The target is a NusB/RsmB/TIM44 domain-containing protein from Thermoprotei.

Target sequence: MKQLYYVEYVLADVLTLVEQRRISLRGAMSKYFQKHPELEVIKGLARAFALGLLRRYKLLDFISEQLLGIKIEKLKTWEKNLLRAIIYEARFRQISKNRILKASSKLSQIRISKRDLELIQSIEIKSLLRGLDNTRRLSIIYSQPEWVIRYFVNLLGLNEAITLLEKLNRKPTIFTFKIKLQPWLVMYYRLDAVNMF

Starting nanobody, numbered sequentially along the chain: QVQLQESGGGLVQAGGSLRLSCAASGTTSNIANTGWYRQAPGKEREFVATILRTGITFYADSVKGRFTISRDNAKNTVYLQMNSLKPEDTAVYYCAVRLSGYYARTYWGQGTQVTVSS

Co-folded model of the target and the binder:
């Protein structure tokens, strides 16, 4: 990607638009790239990263809190979403630390060092989650509200709930499954994901 | 402002042990994590171990089972117990502290030399 196009800033802009306008990721992407047609070349990359980030956002926030002591509720929306993008790239993508550091330079009240990125990259996620009860742990891993976790565990038992949560995290067809179980659950899940994004 | 003082480095025979100390002074009430890093000549600095505020620890694969990181909160000191040392463990070992919060930065010690002879 050329230096003029920071996908991290596109992610922060798009995810902020999702939160502030309470619209879907698809709608926010469409609106954003309509206003920025010069960025069309990175739209596919931005979509892939946004989806990967959104599947993991509770884990990214937990990593921020545990490693950096930064609670996401105290950040302005744009900075929060940029921090999520930084952590996502450091942990889940093959992006150079120098590139990520350059992208992080627009954080105004947070300083991310190369050491922070190295720690994020090296940490054992399982160890971070040790000592949490199953509901909280699964909520963080699969980025689902705790009440959704409790509902599936009560309905299916722990092992089958985990199987479902893994499928939910991978496929959009979960909307079809949720319609069979609880229509309001599908709407609440969709709104929760969109509103949180 | 945090000042870090490493100690405990030196020369040791292969198979031997050393215990490094990292004493923190200054404004230390909000440490999010403390870690050890090492840099051999001509190589990039690499992660060795870290301990979080919660006490959770992480290790590089190359040192798992041989090195132990621990903390004494009363002394504001973090230790690295290094057992079964190998010549490839030879490096300058650095302590690093990250404070919690939005304006926090990482503080580094000046390093302590560890040399493991054959």
């Amino acid at each position: 990607m050329k230096q003029l196009y920071y996908v991290e800033y596109v992610l922060a802009d798009v995810l902020t638009l999702v939160e502030q306008r309470r619209i879907s990721l698809r709608g926010a992407m469409s609106k954003y790239f309509q206003k920025h047609p010069e960025l069309e070349v990175i739209k596919g990359l931005a979509r892939a990263f946004a989806l990967g980030l959104l599947r993991r956002y509770k884990l990214l926030d937990f990593i921020s809190e545990q490693l950096l002591g930064i609670k996401i509720e105290k950040l302005k929306t744009w900075e929060k979403n940029l921090l999520r993008a930084i952590i996502y790239e450091a942990r889940f993508r093959q992006i150079s630390k120098n590139r990520i550091l350059k992208a992080s330079s627009k954080l105004s009240q947070i300083r991310i060092s190369k050491r922070d990125l190295e720690l994020i990259q090296s940490i054992e996620i399982k160890s971070l989650l040790r000592g949490l009860d199953n509901t909280r742990r699964l909520s963080i891993i699969y980025s689902q509200p705790e009440w959704v976790i409790r509902y599936f565990v009560n309905l299916l038992g722990l092992n089958e709930a985990i199987t479902l949560l893994e499928k939910l995290n991978r496929k959009p067809t979960i909307f079809t499954f949720k319609i069979k179980l609880q229509p309001w659950l599908v709407m609440y899940y969709r709104l929760d994901a969109v509103n949180m994004f | 402002q945090v000042q870090l003082q490493e100690s405990g480095g030196g020369l040791v025979q292969a198979g031997g042990s050393l215990r490094l100390s990292c004493a923190a002074s200054g404004t230390t009430s909000n440490i999010a994590n403390t870690g050890w890093y090492r840099q051999a000549p001509g190589k990039e600095r690499e992660f060795v171990a870290t301990i979080l505020r919660t006490g959770i620890t992480f290790y590089a694969d190359s040192v798992k089972g041989r090195f132990t990181i621990s903390r004494d909160n009363a002394k504001n000191t973090v230790y690295l117990q290094m057992n079964s040392l190998k010549p490839e463990d030879t490096a300058v070992y650095y302590c690093a502290v990250r404070l919690s919060g939005y304006y926090a930065r990482t503080y580094w010690g000046q390093g302590t030399q560890v040399t493991v002879s054959s």

All structures here are computed, as is every verdict on whether binding grows, fades or holds steady; none is measured.

Round 1 combines N33F in the nanobody's CDR1 with G101L and Y103M in CDR3. Asn33 hydrogen-bonds to the target's Arg115 and Leu67 backbone, Gly101 pairs with the target backbone at Leu68 and Gly69, and Tyr103 lies against and hydrogen-bonds to target Gln109. The variant is expected to be a much weaker binder and is dropped. No reliable pose emerges. Losing polar side chains or crowding the glycine site could be responsible, but the effects cannot be separated.

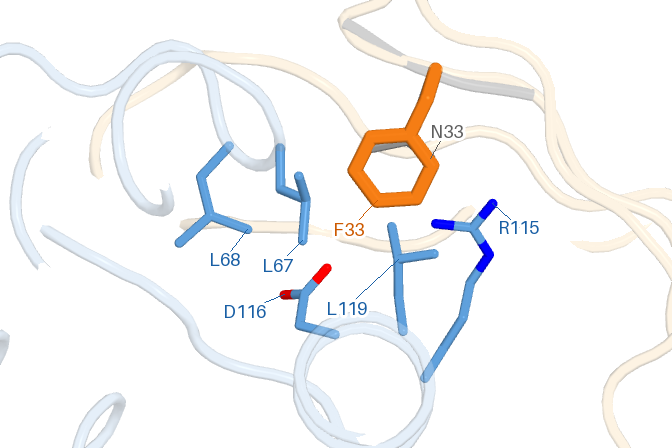
N33F laid onto the parent's pose, with the old side chain gray, the new one orange, and target residues including Leu67 and Arg115 blue. These views use one predicted model apiece and draw its polar contacts as dashes; only those that persist from model to model count as bonds in the text.

Round 2 tries A32V in CDR1, where alanine only grazes target residues Gln66 to Gly69. The substitution is predicted to stabilize the complex, and this design becomes the parent. Valine rests against the target's Leu67, Leu68 and Gly69, probably filling space that a methyl group leaves open. The hydrogen bond to the target's Leu68 backbone also passes from binder Gly101 to Arg98.

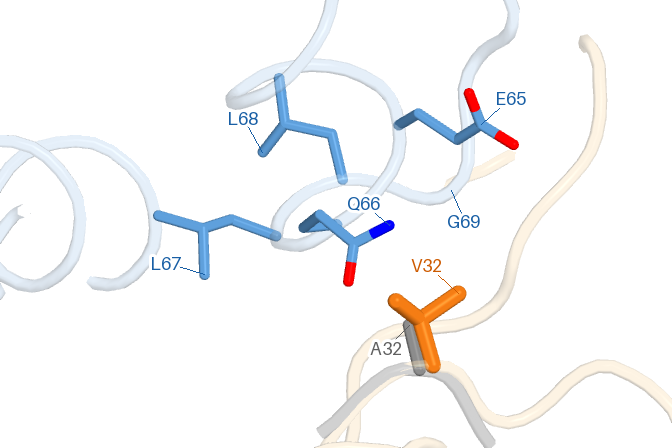
A32V beside target residues Gln66 to Gly69.

Round 3 introduces A104P in CDR3, replacing an alanine that just brushes target Arg111. A weaker binder is expected, so the parent stays. Proline contacts the target's Ile110 and Arg111, but binder Arg98 loses its hydrogen bond to the Arg111 backbone. The rigid ring may hold this version of the loop in a less suitable shape.

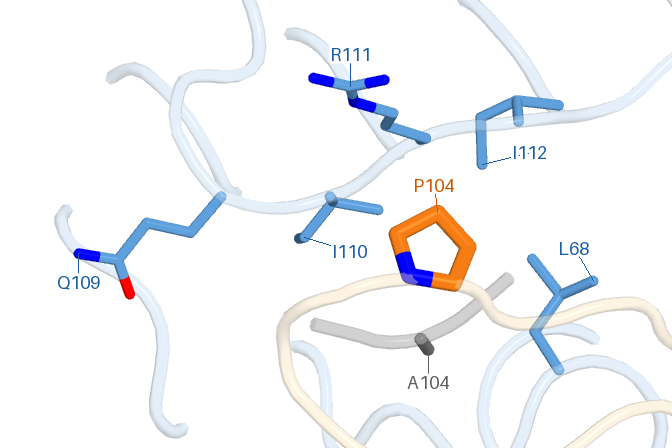
A104P near target Ile110 and Arg111.

Round 4 joins A104P to two other CDR3 substitutions, L99A and Y102D. Leu99 and Ala104 make only glancing contact with target Leu68 and Arg111, respectively, while Tyr102 lies against target Leu75 and Gln109 and hydrogen-bonds to the Lys74 backbone. Together they are predicted to stabilize the complex, and all three carry forward. Ala99 and Asp102 hardly meet the target, but Pro104 now sits against target Ile70 and forms a backbone hydrogen bond with Arg111. Smaller neighbors may let the proline settle differently, although this round cannot assign credit to any one substitution.

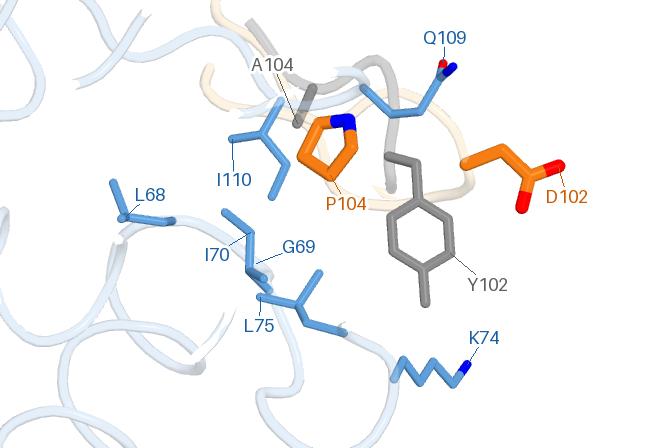
A104P and Y102D with target Ile70, Lys74, Leu75 and Gln109.

In round 5, P104F replaces that proline, with its contacts to target Ile70 and Arg111. The prediction is a less stable complex, and proline is retained. Phenylalanine reaches the target's Gly69 and Ile70, but the backbone bond to Arg111 disappears, as does the contact between binder Tyr103 and target Gln109. Loop shape seems to matter more here than hydrophobic bulk.

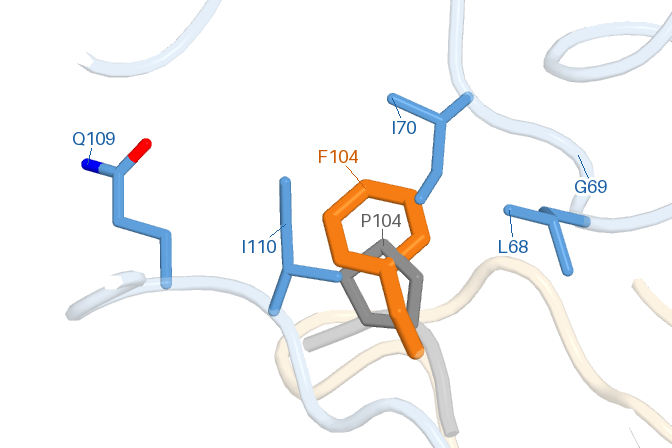
P104F near target Gly69 and Ile70.

Round 6 tests S100Q at a CDR3 serine resting on target Gly69. Predicted binding is essentially unchanged, and the parent is kept. Glutamine touches the same glycine, while gains and losses elsewhere appear to cancel.

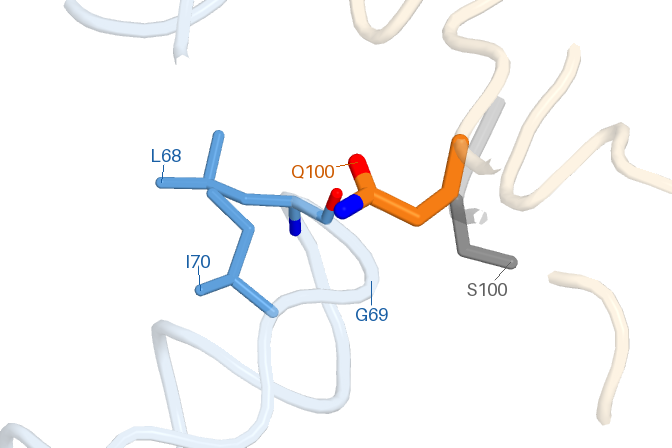
S100Q beside target Gly69.

Round 7 makes D102Y, restoring tyrosine where aspartate skims target Gln109. This variant is expected to be a weaker binder, so Asp102 stays. Tyrosine makes fuller contact with Gln109, so the contacts do not explain the result. Aspartate may suit the positive charge of this part of the target, though it forms no salt bridge.

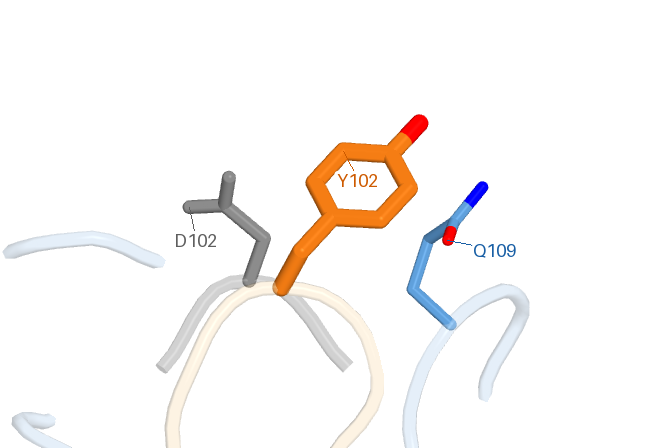
D102Y beside target Gln109.

Round 8 brings together D102S, Y103E and T106I in CDR3. Asp102 grazes target Gln109, Tyr103 rests on it, and Thr106 hydrogen-bonds to target Asp116. The set is predicted to destabilize the complex and is discarded. Ser102 and Glu103 scarcely reach Gln109, Ile106 leans on target Arg115 with no hydroxyl to offer Asp116, and binder Pro104 loses its backbone bond to target Arg111. Any of these changes could contribute.

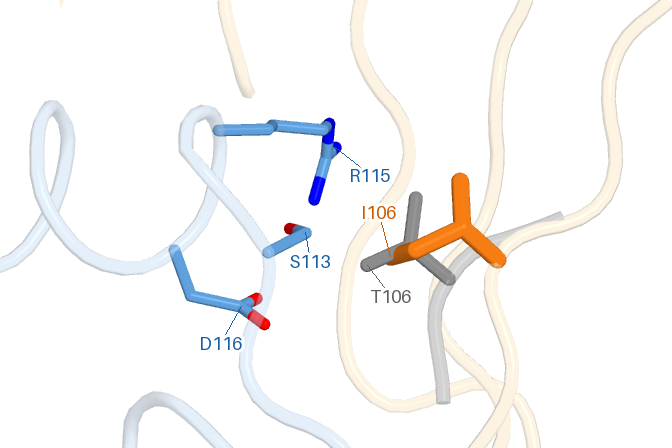
T106I near target Ser113, Arg115 and Asp116.

Round 9 returns to CDR1 with N33R, replacing the asparagine that hydrogen-bonds to the target's Arg115 and Leu67 backbone. The result is expected to be a stronger binder and becomes the parent. Arginine keeps the bond to Leu67, lies along target Leu67 and Leu119, and forms a salt bridge with target Asp116. Its build probably suits this site, with an aliphatic stem for the leucines and a positive tip for the carboxylate.

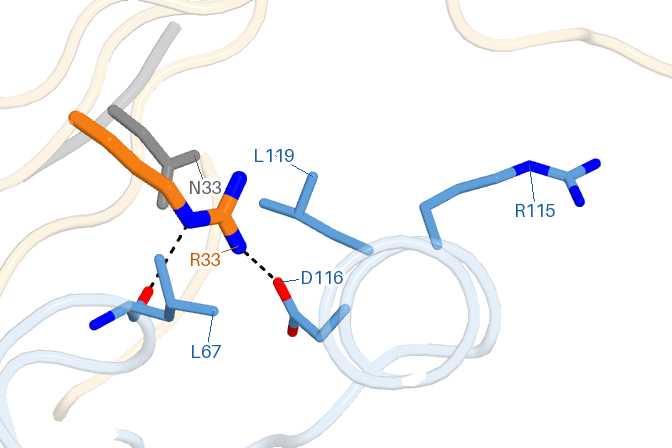
N33R among target Leu67, Arg115, Asp116 and Leu119.

Round 10 combines V32A, R33L and P104A. Val32 touches target Gly69, Arg33 makes the contacts just described, and Pro104 meets target Ile70, Ile110 and the Arg111 backbone. The complex is predicted to be greatly destabilized, and the parent stands. The variant has no dependable pose. Leucine cannot form a salt bridge and both alanines offer less surface, but their shares of the loss are unknown.

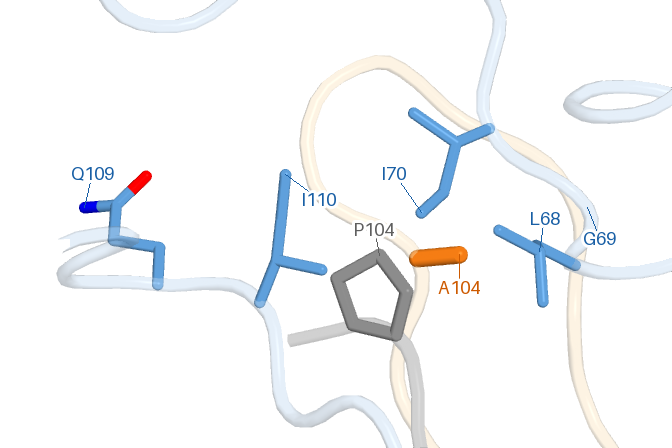
P104A near target Ile70 and Ile110.

Round 11 makes R33P alone, exchanging the arginine that spans target Leu67, Asp116 and Leu119. A far weaker binder is expected, and arginine stays. Again, the docking is too uncertain to interpret. Proline lacks both reach and charge, and it may also distort CDR1.

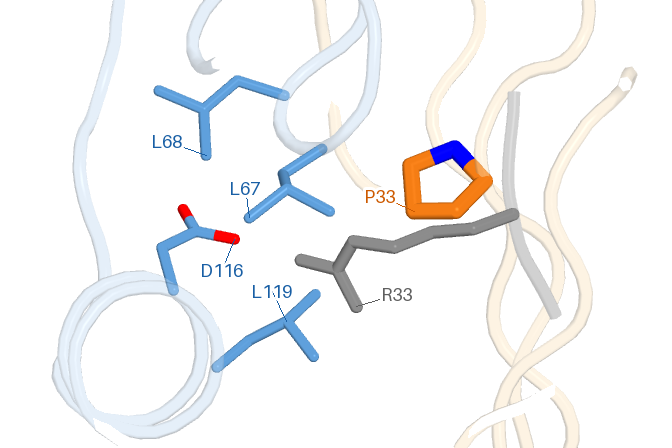
R33P with target Leu67, Asp116 and Leu119.

Round 12 moves to CDR2 with L52E, at a leucine nestled against target Leu67. The substitution is predicted to destabilize the complex severely and is not kept. The nanobody shifts, bringing Glu52 against target Leu119, and binder Arg33 loses its packing against both leucines. A carboxylate is probably a poor match for this nonpolar patch.

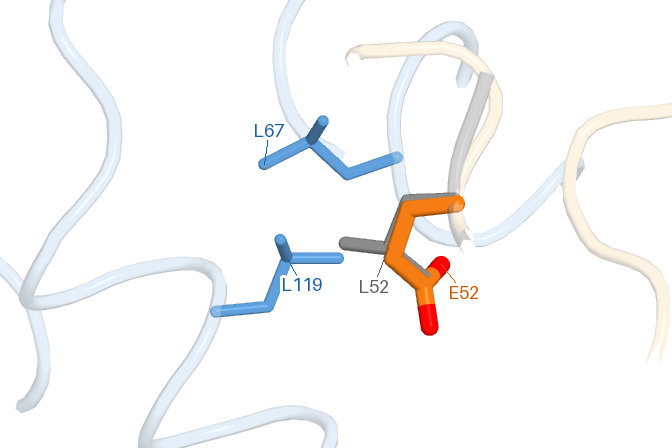
L52E near target Leu67 and Leu119, with the old binder laid onto the new pose.

Round 13 tries R33W on the arginine that contacts target Leu67 and Leu119 and pairs with Asp116. The variant is expected to be a much weaker binder, leaving the parent in place. Tryptophan preserves the hydrogen bond to the Leu67 backbone and touches both leucines, but makes no salt bridge. This suggests that packing cannot replace the charge, although the ring's bulk may also cost something.

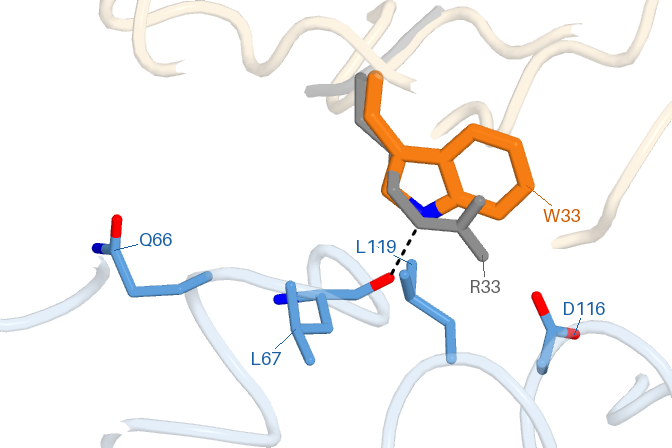
R33W among target Leu67, Asp116 and Leu119.

Round 14 offers R33Q, a neutral amide in place of the same arginine and its contacts with target Leu67, Asp116 and Leu119. A large loss of stability is predicted, and Arg33 is retained. Of those interactions, glutamine keeps only the hydrogen bond to the Leu67 backbone. Asparagine and tryptophan make that bond too, so arginine's advantage probably comes from adding charge and reach together.

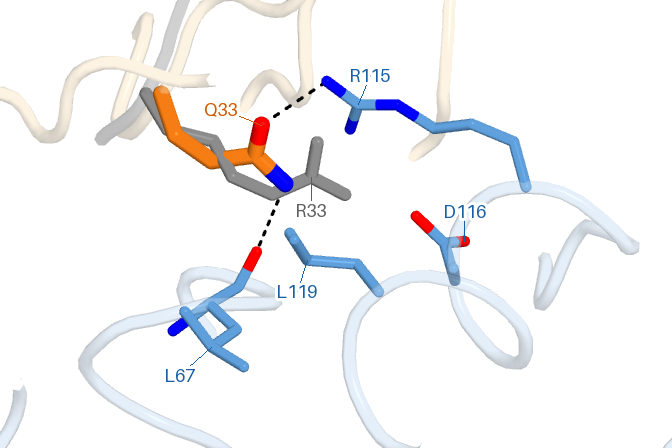
R33Q with target Leu67, Arg115, Asp116 and Leu119.

Round 15 combines L52F, R98Y and Y103W. Leu52 touches target Leu67 and Tyr103 touches target Gln109. Arg98, in CDR3, rests on target Leu68, hydrogen-bonds to the backbones of Leu68 and Arg111, and forms a salt bridge with Asp116. This design is expected to be a far weaker binder and is set aside. No trustworthy pose is found. Dismantling the Arg98 network is a plausible cause, but the larger rings at 52 and 103 could also interfere.

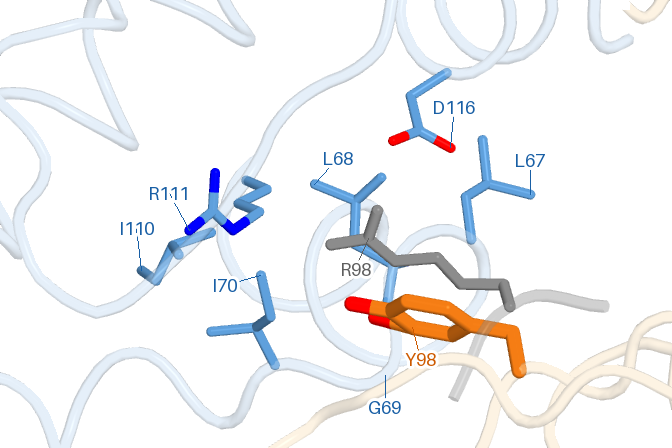
R98Y with target Leu68, Arg111 and Asp116.

The best design is the parent from round 9, carrying A32V, N33R, L99A, Y102D and A104P. It has a confidently modelled interface and is expected to be a much stronger binder than the starting nanobody.

Its sequence: QVQLQESGGGLVQAGGSLRLSCAASGTTSNIVRTGWYRQAPGKEREFVATILRTGITFYADSVKGRFTISRDNAKNTVYLQMNSLKPEDTAVYYCAVRASGDYPRTYWGQGTQVTVSS

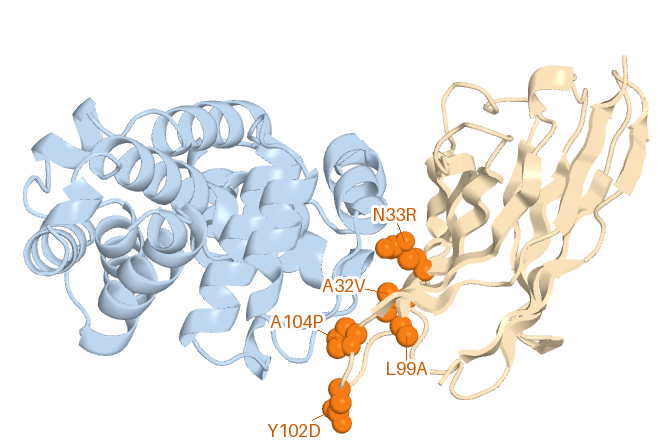
The whole final complex, with the target pale blue, the binder pale orange, and side chains that differ from the start as orange spheres.

For this target, the predictions favor a binder that meets Asp116 with positive charge while covering the nearby leucines. Arginines at binder positions 33 and 98 do both and also hydrogen-bond to the target backbone, with the evidence most direct at 33. Valine at 32 and leucine at 52 suit the target's stretch from Leu67 to Gly69. In CDR3, aspartate is preferred to tyrosine at 102, proline at 104 is favored in the company of Ala99 and Asp102, and position 100 accepts serine or glutamine.

The modelled interface also uses binder Tyr103 against target Gln109 and Thr106 against Asp116. Binder Tyr37 and Trp108 flank target Arg115, and Ile56 and Phe58 cover target Leu128, though these four are never varied. The predictions argue against neutral replacements for Arg33, a negative charge at 52, and aromatic bulk at 102 or 104.